# Shaping a minibinder against a Cyclobacteriaceae collagen-like protein

The surface this binder covers is mostly β-strand, with exposed aromatic and other hydrophobic side chains bordered by a polar loop. It belongs to a collagen-like protein from Cyclobacteriaceae, and the sequence here may be just one domain of it. All structures and binding effects below are inferred by computation, and none has been measured.

Target: MVALFVLPACEGPEGPQGPPGVAGVDGQDGEDGEDGISLLNLVVEAEVDFTAENNYSSAFTFEIGEGDNLLVYMLWNVIDEKPLWAPLPNTVFLDEEKTLIYNYQFTADFFMVFMTANTNLSEISEDWKLNHYFRIVYLPGDFLQTNAKIDLNDYEAVTKALGVSEADVVKLD

Starting binder, 79 residues: MKIERFPNDPEALKEILEEYKRALEEGGDVKMLALVAFIIFNGADEETKERLLSAYREFKRDPKKNALDLVEKLLEVYR

A model of the two together, with the target as the first chain:
């Protein structure tokens, strides 16, 4: 049973969402040894530009175990100086007819983030395509089974359950 | 987890596909073909997407039989 819900409690109309406006937030709380050194790569941050040349996608190689999972979030806003990490897939209604989606997929050996739309991506403003920050969260083993009550749309709740602080986030070059 | 960016600019993808073609012609295998195919598919225009979709579906149905055909069709994007 998927506990995640796209439900209509909030009726505020969506004008075009402003693009994410914030360069990455640096973690500043260095701390060794809480979960062991081997866990330093549980959350990775990457900046992505989506262009026609890269097929509106960015891919990464890695190696994870069978049954491990990934969640991906993107920096969507800063509210009261705190980043808002929106979970993927992230759907943007550009107007009454045009939809843009930020999405991801993965195997044990790679993952990618990508944009799709029901319109030509070349016609969409650069603000939706350039300088977006993503956090890839690695969920080892049976994390989902042992943490079934966690709201996976809530980046802070997930990283708290993983024991990952901002200082533990690894930023890709 | 150790994570690295996968190169996906047109020249890199073309070189990767040419290496895949050579490997498959020699009876080898290729690990990242599905990833490369999806990357190229995502950026293709509608006519090209329709052509690639058919080849991609055949590849997913029987990867060993259809990998070389998929690679050849993907290379056509970079003629």
């Amino acid at each position: 049973m998927v506990a995640l819900f796209v439900l209509p409690a909030c009726e505020g109309p969506e004008g075009p969402q402003g693009p994410p406006g914030v360069a990455g937030v640096d973690g500043q709380d260095g701390e060794d040894g809480e979960d062991g050194i081997s866990l330093l790569n549980l959350v990775v941050e990457a900046e992505v530009d989506f262009t026609a040349e890269n097929n509106y996608s960015s891919a990464f190689t890695f190696e994870i175990g069978e049954g491990d999972n990934l969640l991906v979030y993107m920096l969507w806003n800063v509210i009261d100086e705190k980043p808002l990490w929106a979970p993927l897939p992230n759907t943007v209604f550009l107007d009454e007819e045009k939809t843009l989606i930020y999405n991801y997929q993965f195997t044990a050996d790679f993952f990618m983030v990508f944009m799709t739309a029901n319109t030509n991506l070349s016609e969409i403003s650069e603000d939706w395509k350039l300088n977006h920050y993503f956090r890839i969260v690695y969920l080892p083993g049976d994390f989902l089974q042992t943490n079934a009550k966690i709201d996976l749309n809530d980046y802070e709740a997930v990283t708290k359950a993983l024991g990952v602080s901002e200082a533990d986030v690894v930023k890709l070059d | 987890m150790k994570i690295e960016r996968f190169p996906n600019d047109p020249e890199a993808l073309k070189e990767i596909l040419e290496e895949y073609k050579r490997a498959l012609e020699e009876g080898g295998d290729v690990k990242m073909l599905a990833l490369v195919a999806f990357i190229i598919f995502n950026g293709a225009d509608e006519e090209t997407k329709e052509r690639l979709l058919s080849a991609y579906r055949e590849f997913k149905r029987d990867p060993k039989k259809n990998a070389l055909d998929l690679v050849e069709k993907l290379l056509e994007v970079y003629r």

The binder lays its N-terminal segment along the target's Ala59 to Phe62, pairing backbone with backbone, while its second helix rests against the target's Phe110, Met112 and Phe114. Each variant carries a single change and is compared with the parent, meaning the best design up to that point.

## Helix 2 and the loop before it

D29E is predicted to be severely damaging. The binder's Asp29 sits in a loop and makes no lasting contact with the target, yet with glutamate there the complex can no longer be modelled with confidence. The charge is unchanged and the side chain is only one methylene longer. The contacts offer no explanation, although an effect on the loop's own shape is possible. Asp29 stays.

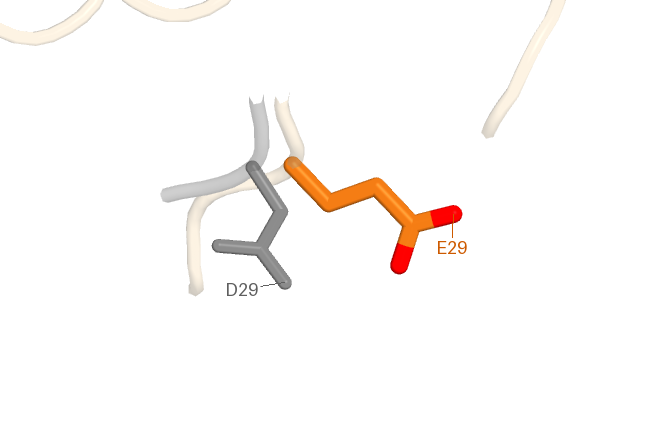
D29E overlaid on the parent's pose, with the old side chain gray and the new one orange; target residues, blue in these close-ups, are too distant to appear here. Each close-up shows one of several predicted models, with close polar atoms joined by dashes; the text counts only contacts that most of the models share.

F38V underperforms in silico. In the parent, Phe38 projects from helix 2 onto the target's Gln105, Met112 and Phe114, whereas valine reaches only Met112. Farther along the helix, the binder's Ile39 loses contact with the target's Asn55, and the binder's Asn42 loses its hydrogen bonds to the target backbone at Asn55 and Tyr56. A short, β-branched residue may support this helix poorly, with consequences for its neighbours. The change is dropped.

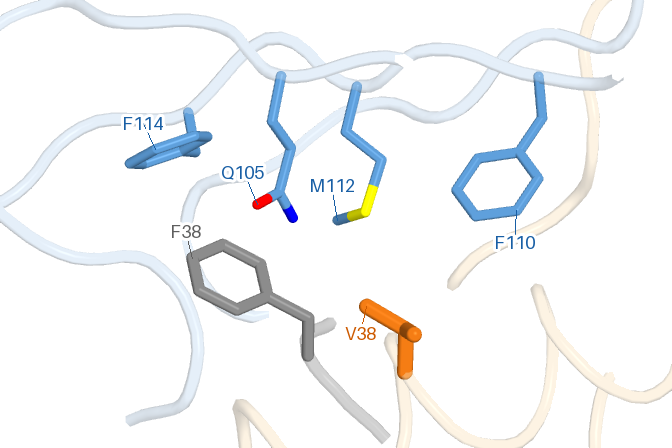
F38V beside the target's Gln105, Phe110, Met112 and Phe114.

## The N-terminal segment and its hydrophobic patch

The next change, I3F, is predicted to be deleterious. The binder's Ile3 nestles among the target's Val44, Phe60, Phe62 and Phe111. Phenylalanine keeps all of these and extends to the target's Ile136 and Leu172, and new hydrogen bonds appear at the binder's Glu4 and Asn8. However, the binder's Met1 leaves the target's Ile64, its Arg5 loses a hydrogen bond to the target's Glu47 backbone, and its Leu35 comes off the target's Ala59. The ring probably fits only by shifting the binder, so touching more residues need not mean fitting better.

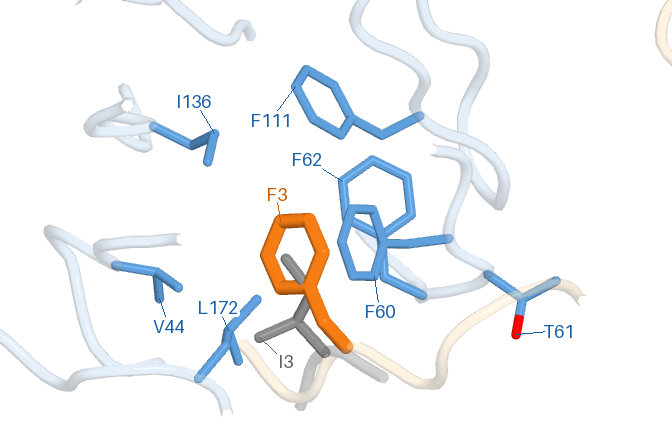
I3F among the target's Val44, Phe60, Phe62, Phe111, Ile136 and Leu172.

At the same position, I3T also underperforms in silico. Threonine touches the target's Phe60, Phe111 and Leu172 but gives up Val44 and Phe62. It is branched like isoleucine, though smaller, and brings a hydroxyl into greasy surroundings with no evident partner. Together, these variants suggest that the patch suits a medium-sized, fully nonpolar side chain, and the parent keeps Ile3.

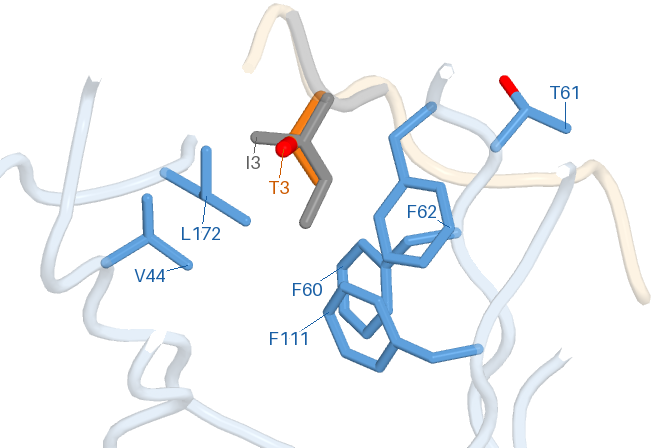
I3T with the target's Val44, Phe60, Phe62, Phe111 and Leu172.

## Along helix 2

F38L outperforms the parent in silico. Leucine gives up the ring's contacts with the target's Gln105 and Phe114, keeps Met112 and picks up Phe110, while the binder's Ile39 gains contact with the target's Ala59. Since valine also lost Gln105 and Phe114, that loss alone is unlikely to explain its poor showing. Leucine is longer than valine and more comfortable in a helix, and it may seat the helix better than either alternative. This variant becomes the parent.

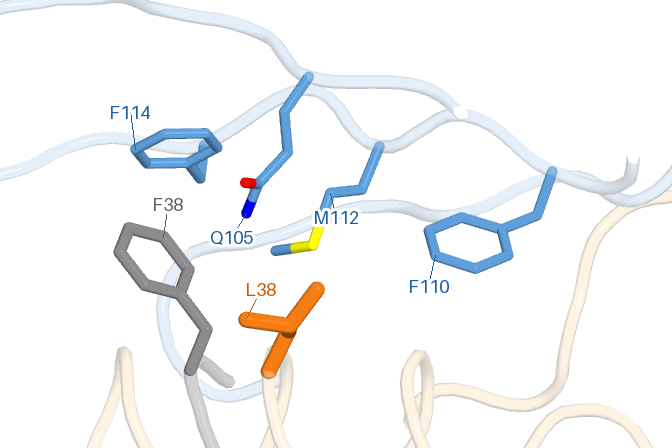
F38L alongside the target's Gln105, Phe110, Met112 and Phe114.

One residue along, I39N is predicted to be damaging. The binder's Ile39 lies against the target's Asn55 and Ala59, and asparagine trades that packing for hydrogen bonds to the target's Asn55 and Ser57. The binder's Asn8 also gains hydrogen bonds, while its Ile3 loses touch with the target's Leu172. A polar group must shed water to enter an interface, so the new bonds may not repay the loss of a snug nonpolar contact. Ile39 is retained.

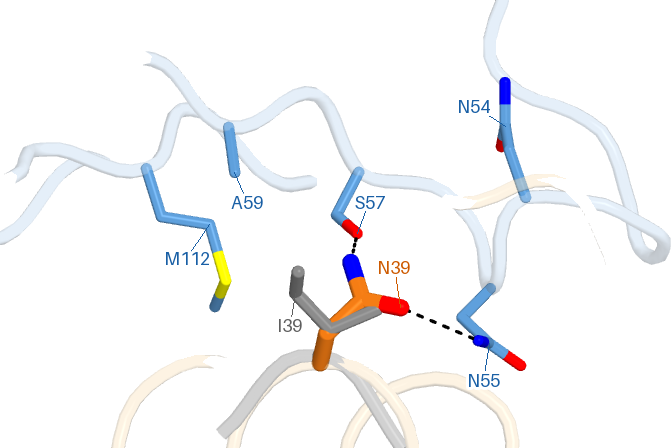
I39N near the target's Asn54, Asn55, Ser57, Ala59 and Met112.

I40S underperforms in silico. The binder's Ile40 only grazes the target's Asn55, and serine makes no persistent contact at all. So little is lost at the interface that the cause may lie within the binder, where serine would provide less hydrophobic packing and less support for the helix. The parent is unchanged.

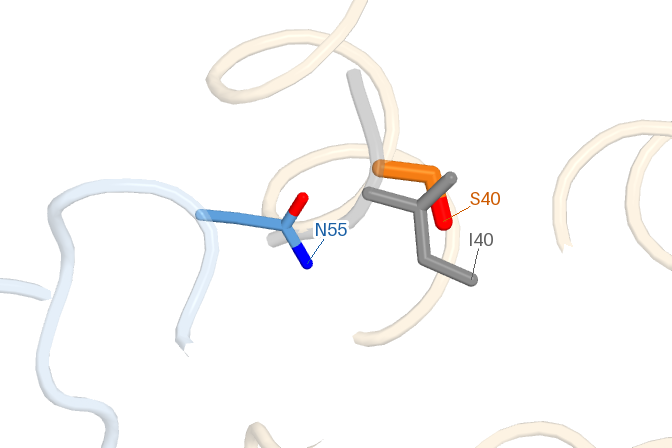
I40S and the target's Asn55.

For N42T, the predicted effect is strongly deleterious. The binder's Asn42 hydrogen-bonds to the target backbone at Asn55, Tyr56 and Met115 and rests against Phe114, bridging separate stretches of the target chain. With threonine, no reliable binding arrangement emerges. Threonine is polar too, but its short side chain and lone hydroxyl probably cannot replace an amide that both donates and accepts hydrogen bonds. It is not adopted.

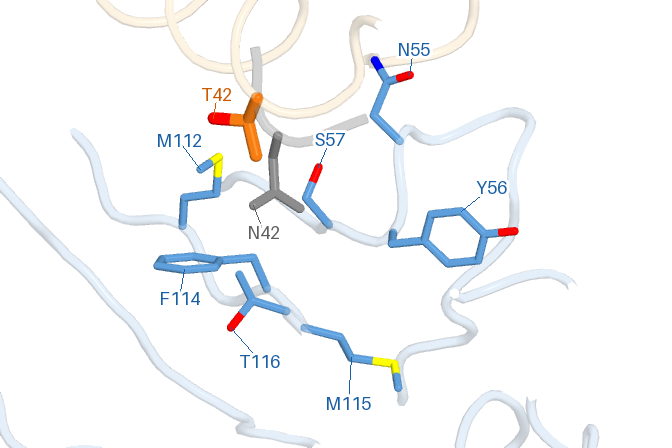
N42T with the target's Asn55, Tyr56, Ser57, Met112, Phe114, Met115 and Thr116.

N42P likewise underperforms in silico by a wide margin. Proline merely brushes the target's Asn55, and the asparagine's hydrogen bonds and Phe114 contact disappear. The binder's Ile39 now meets the target's Asn55 through a backbone hydrogen bond instead of packing. Proline has no polar side-chain group and may also distort the helix, so it plausibly harms both recognition and shape. Asn42 remains.

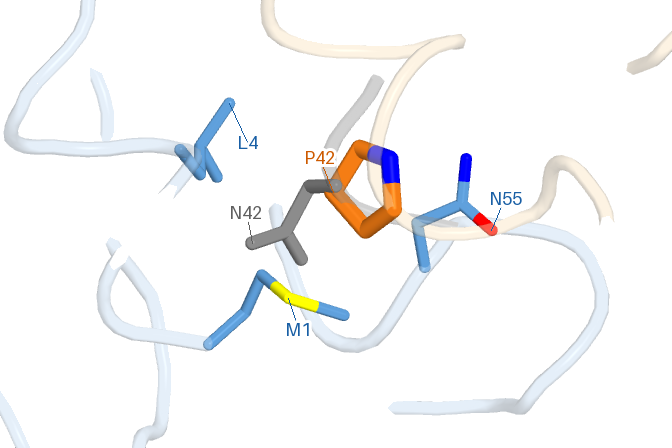
N42P, with the parent binder overlaid on the variant's pose, near the target's Met1, Leu4 and Asn55.

## The rim beside the N-terminus

K2R is predicted to be neutral. The binder's Lys2 makes only glancing contact with the target's Thr61 and Phe62, and arginine adds equally faint contact with the target's Leu39 and Glu63. Both side chains are long and positively charged, and neither engages firmly, which fits a peripheral position. With no clear gain, Lys2 stays.

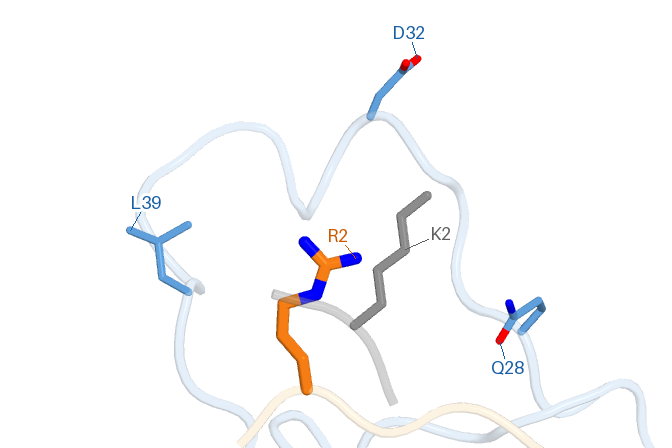
K2R with the target's Gln28, Asp32 and Leu39.

## Around the target's polar loop

N8Q is predicted to be advantageous. In the parent, the binder's Asn8 simply leans on the target's Asn54. Glutamine preserves that contact, packs against the target's Ser58, and hydrogen-bonds to the target backbone at Asn54, Ser57 and Ala59 as well as to the Ser57 side chain. The extra methylene seems to carry the amide far enough to engage groups that asparagine reaches only inconsistently. Gln8 joins Leu38 in the new parent.

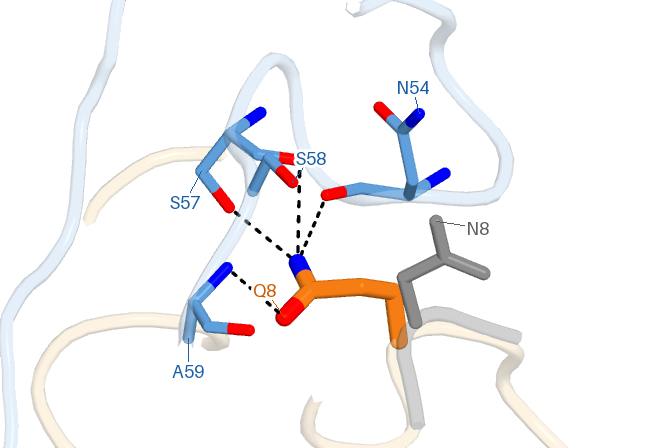
N8Q beside the target's Asn54, Ser57, Ser58 and Ala59.

Back on helix 2, I39L underperforms in silico. Leucine still touches the target's Ala59, but isoleucine's packing on the target's Asn55 gives way to a hydrogen bond from the binder backbone. The binder's Gln8 gains contact with the target's Ala59 but loses its bond to the Ser57 side chain, and the binder's Met1 picks up the target's Asn41 and Ile136. Both replacements at position 39 forfeit packing on Asn55, which suggests that isoleucine's particular shape matters beyond its hydrophobicity. The change is discarded.

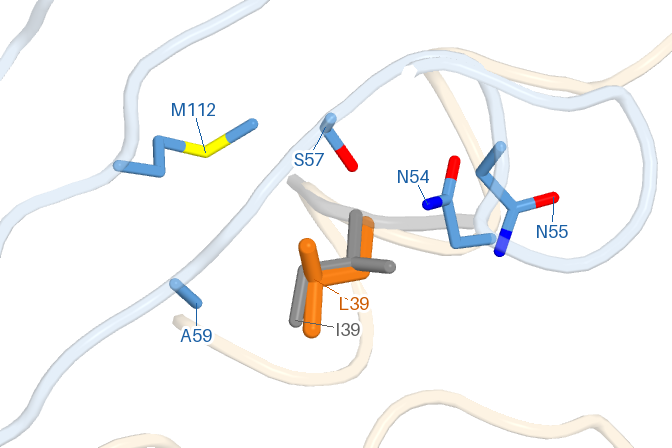
I39L near the target's Asn54, Asn55, Ser57, Ala59 and Met112.

D9T is predicted to be beneficial. The binder's Asp9, just ahead of helix 1, lies against the target's Glu53, placing negative charges close together. Threonine scarcely touches Glu53, and the binder's Gln8 gains packing on the target's Ala59. Relief of charge repulsion is a likely explanation, and threonine can cap the start of a helix much as aspartate does. Thr9 is carried forward.

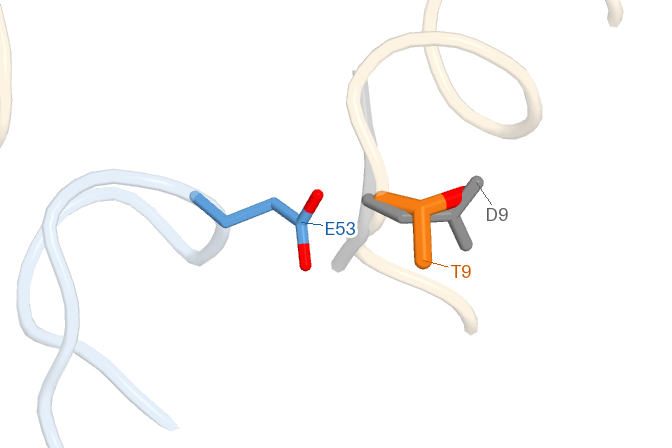
D9T and the target's Glu53.

Next door, P10V is predicted to be tolerated, with no clear gain or loss. The binder's Pro10 rests on the target's Glu53, whereas valine hydrogen-bonds to it through the backbone, which now has the NH that proline lacks. Meanwhile, the binder's Ile3 loses the target's Leu172 and its Gln8 loses packing on the target's Ala59. These small effects may cancel, and Pro10 is kept.

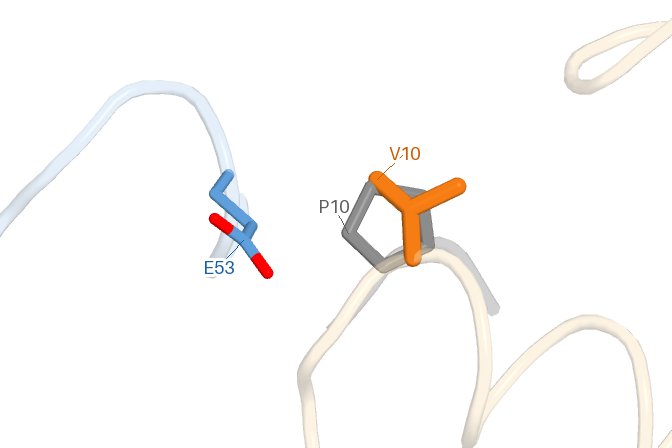
P10V next to the target's Glu53.

N42L is predicted to be damaging. Leucine retains the asparagine's packing on the target's Met112 and Phe114 but cannot make its hydrogen bonds to the target backbone. The binder's Ile39 also loses packing on the target's Asn55 and Ala59, gaining a backbone hydrogen bond to Asn55, while the binder's Thr9 moves against the target's Glu53. Leucine's similar size may explain why it costs less than threonine or proline, but every replacement points to the importance of the amide. Asn42 stays.

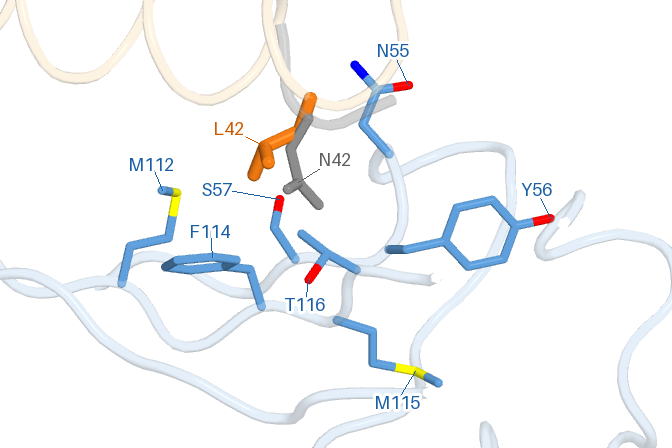
N42L with the target's Asn55, Tyr56, Ser57, Met112, Phe114, Met115 and Thr116.

## The assembled interface

The best design combines F38L, N8Q and D9T. It far outperforms the starting binder in silico, and its interface is modelled with confidence.

Final binder: MKIERFPQTPEALKEILEEYKRALEEGGDVKMLALVALIIFNGADEETKERLLSAYREFKRDPKKNALDLVEKLLEVYR

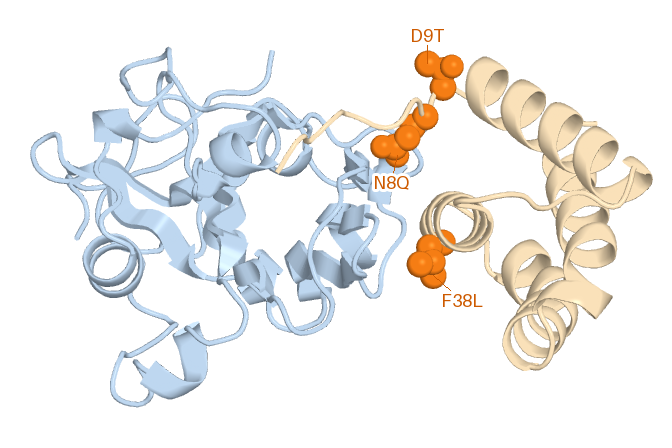
The final complex, with the target pale blue, the binder pale orange and the side chains that differ from the start as orange spheres.

For this target, the predictions favor well-fitted aliphatic side chains. On the binder, that means isoleucine at position 3 for the target's Phe60, Phe62 and Phe111 patch, leucine at 38 for the target's Phe110 and Met112, and isoleucine at 39 for the target's Asn55 and Ala59. The binder's Met1, Met32 and Leu35 add packing, and its Glu4 and Phe6 pair with the target strand, though none of these was varied.

The predictions also favor amides that reach the target's exposed backbone, namely the binder's Gln8 and Asn42, and an uncharged threonine at binder position 9 beside the target's Glu53. Binder positions 2 and 10 accept the changes tried, while Asp29 and Ile40 are best retained despite their minimal contact. On this evidence, avoid extra bulk at binder position 3, polar side chains at 3 or 39, a short branched residue at 38, a negative charge at 9, and loss of the amide at 42.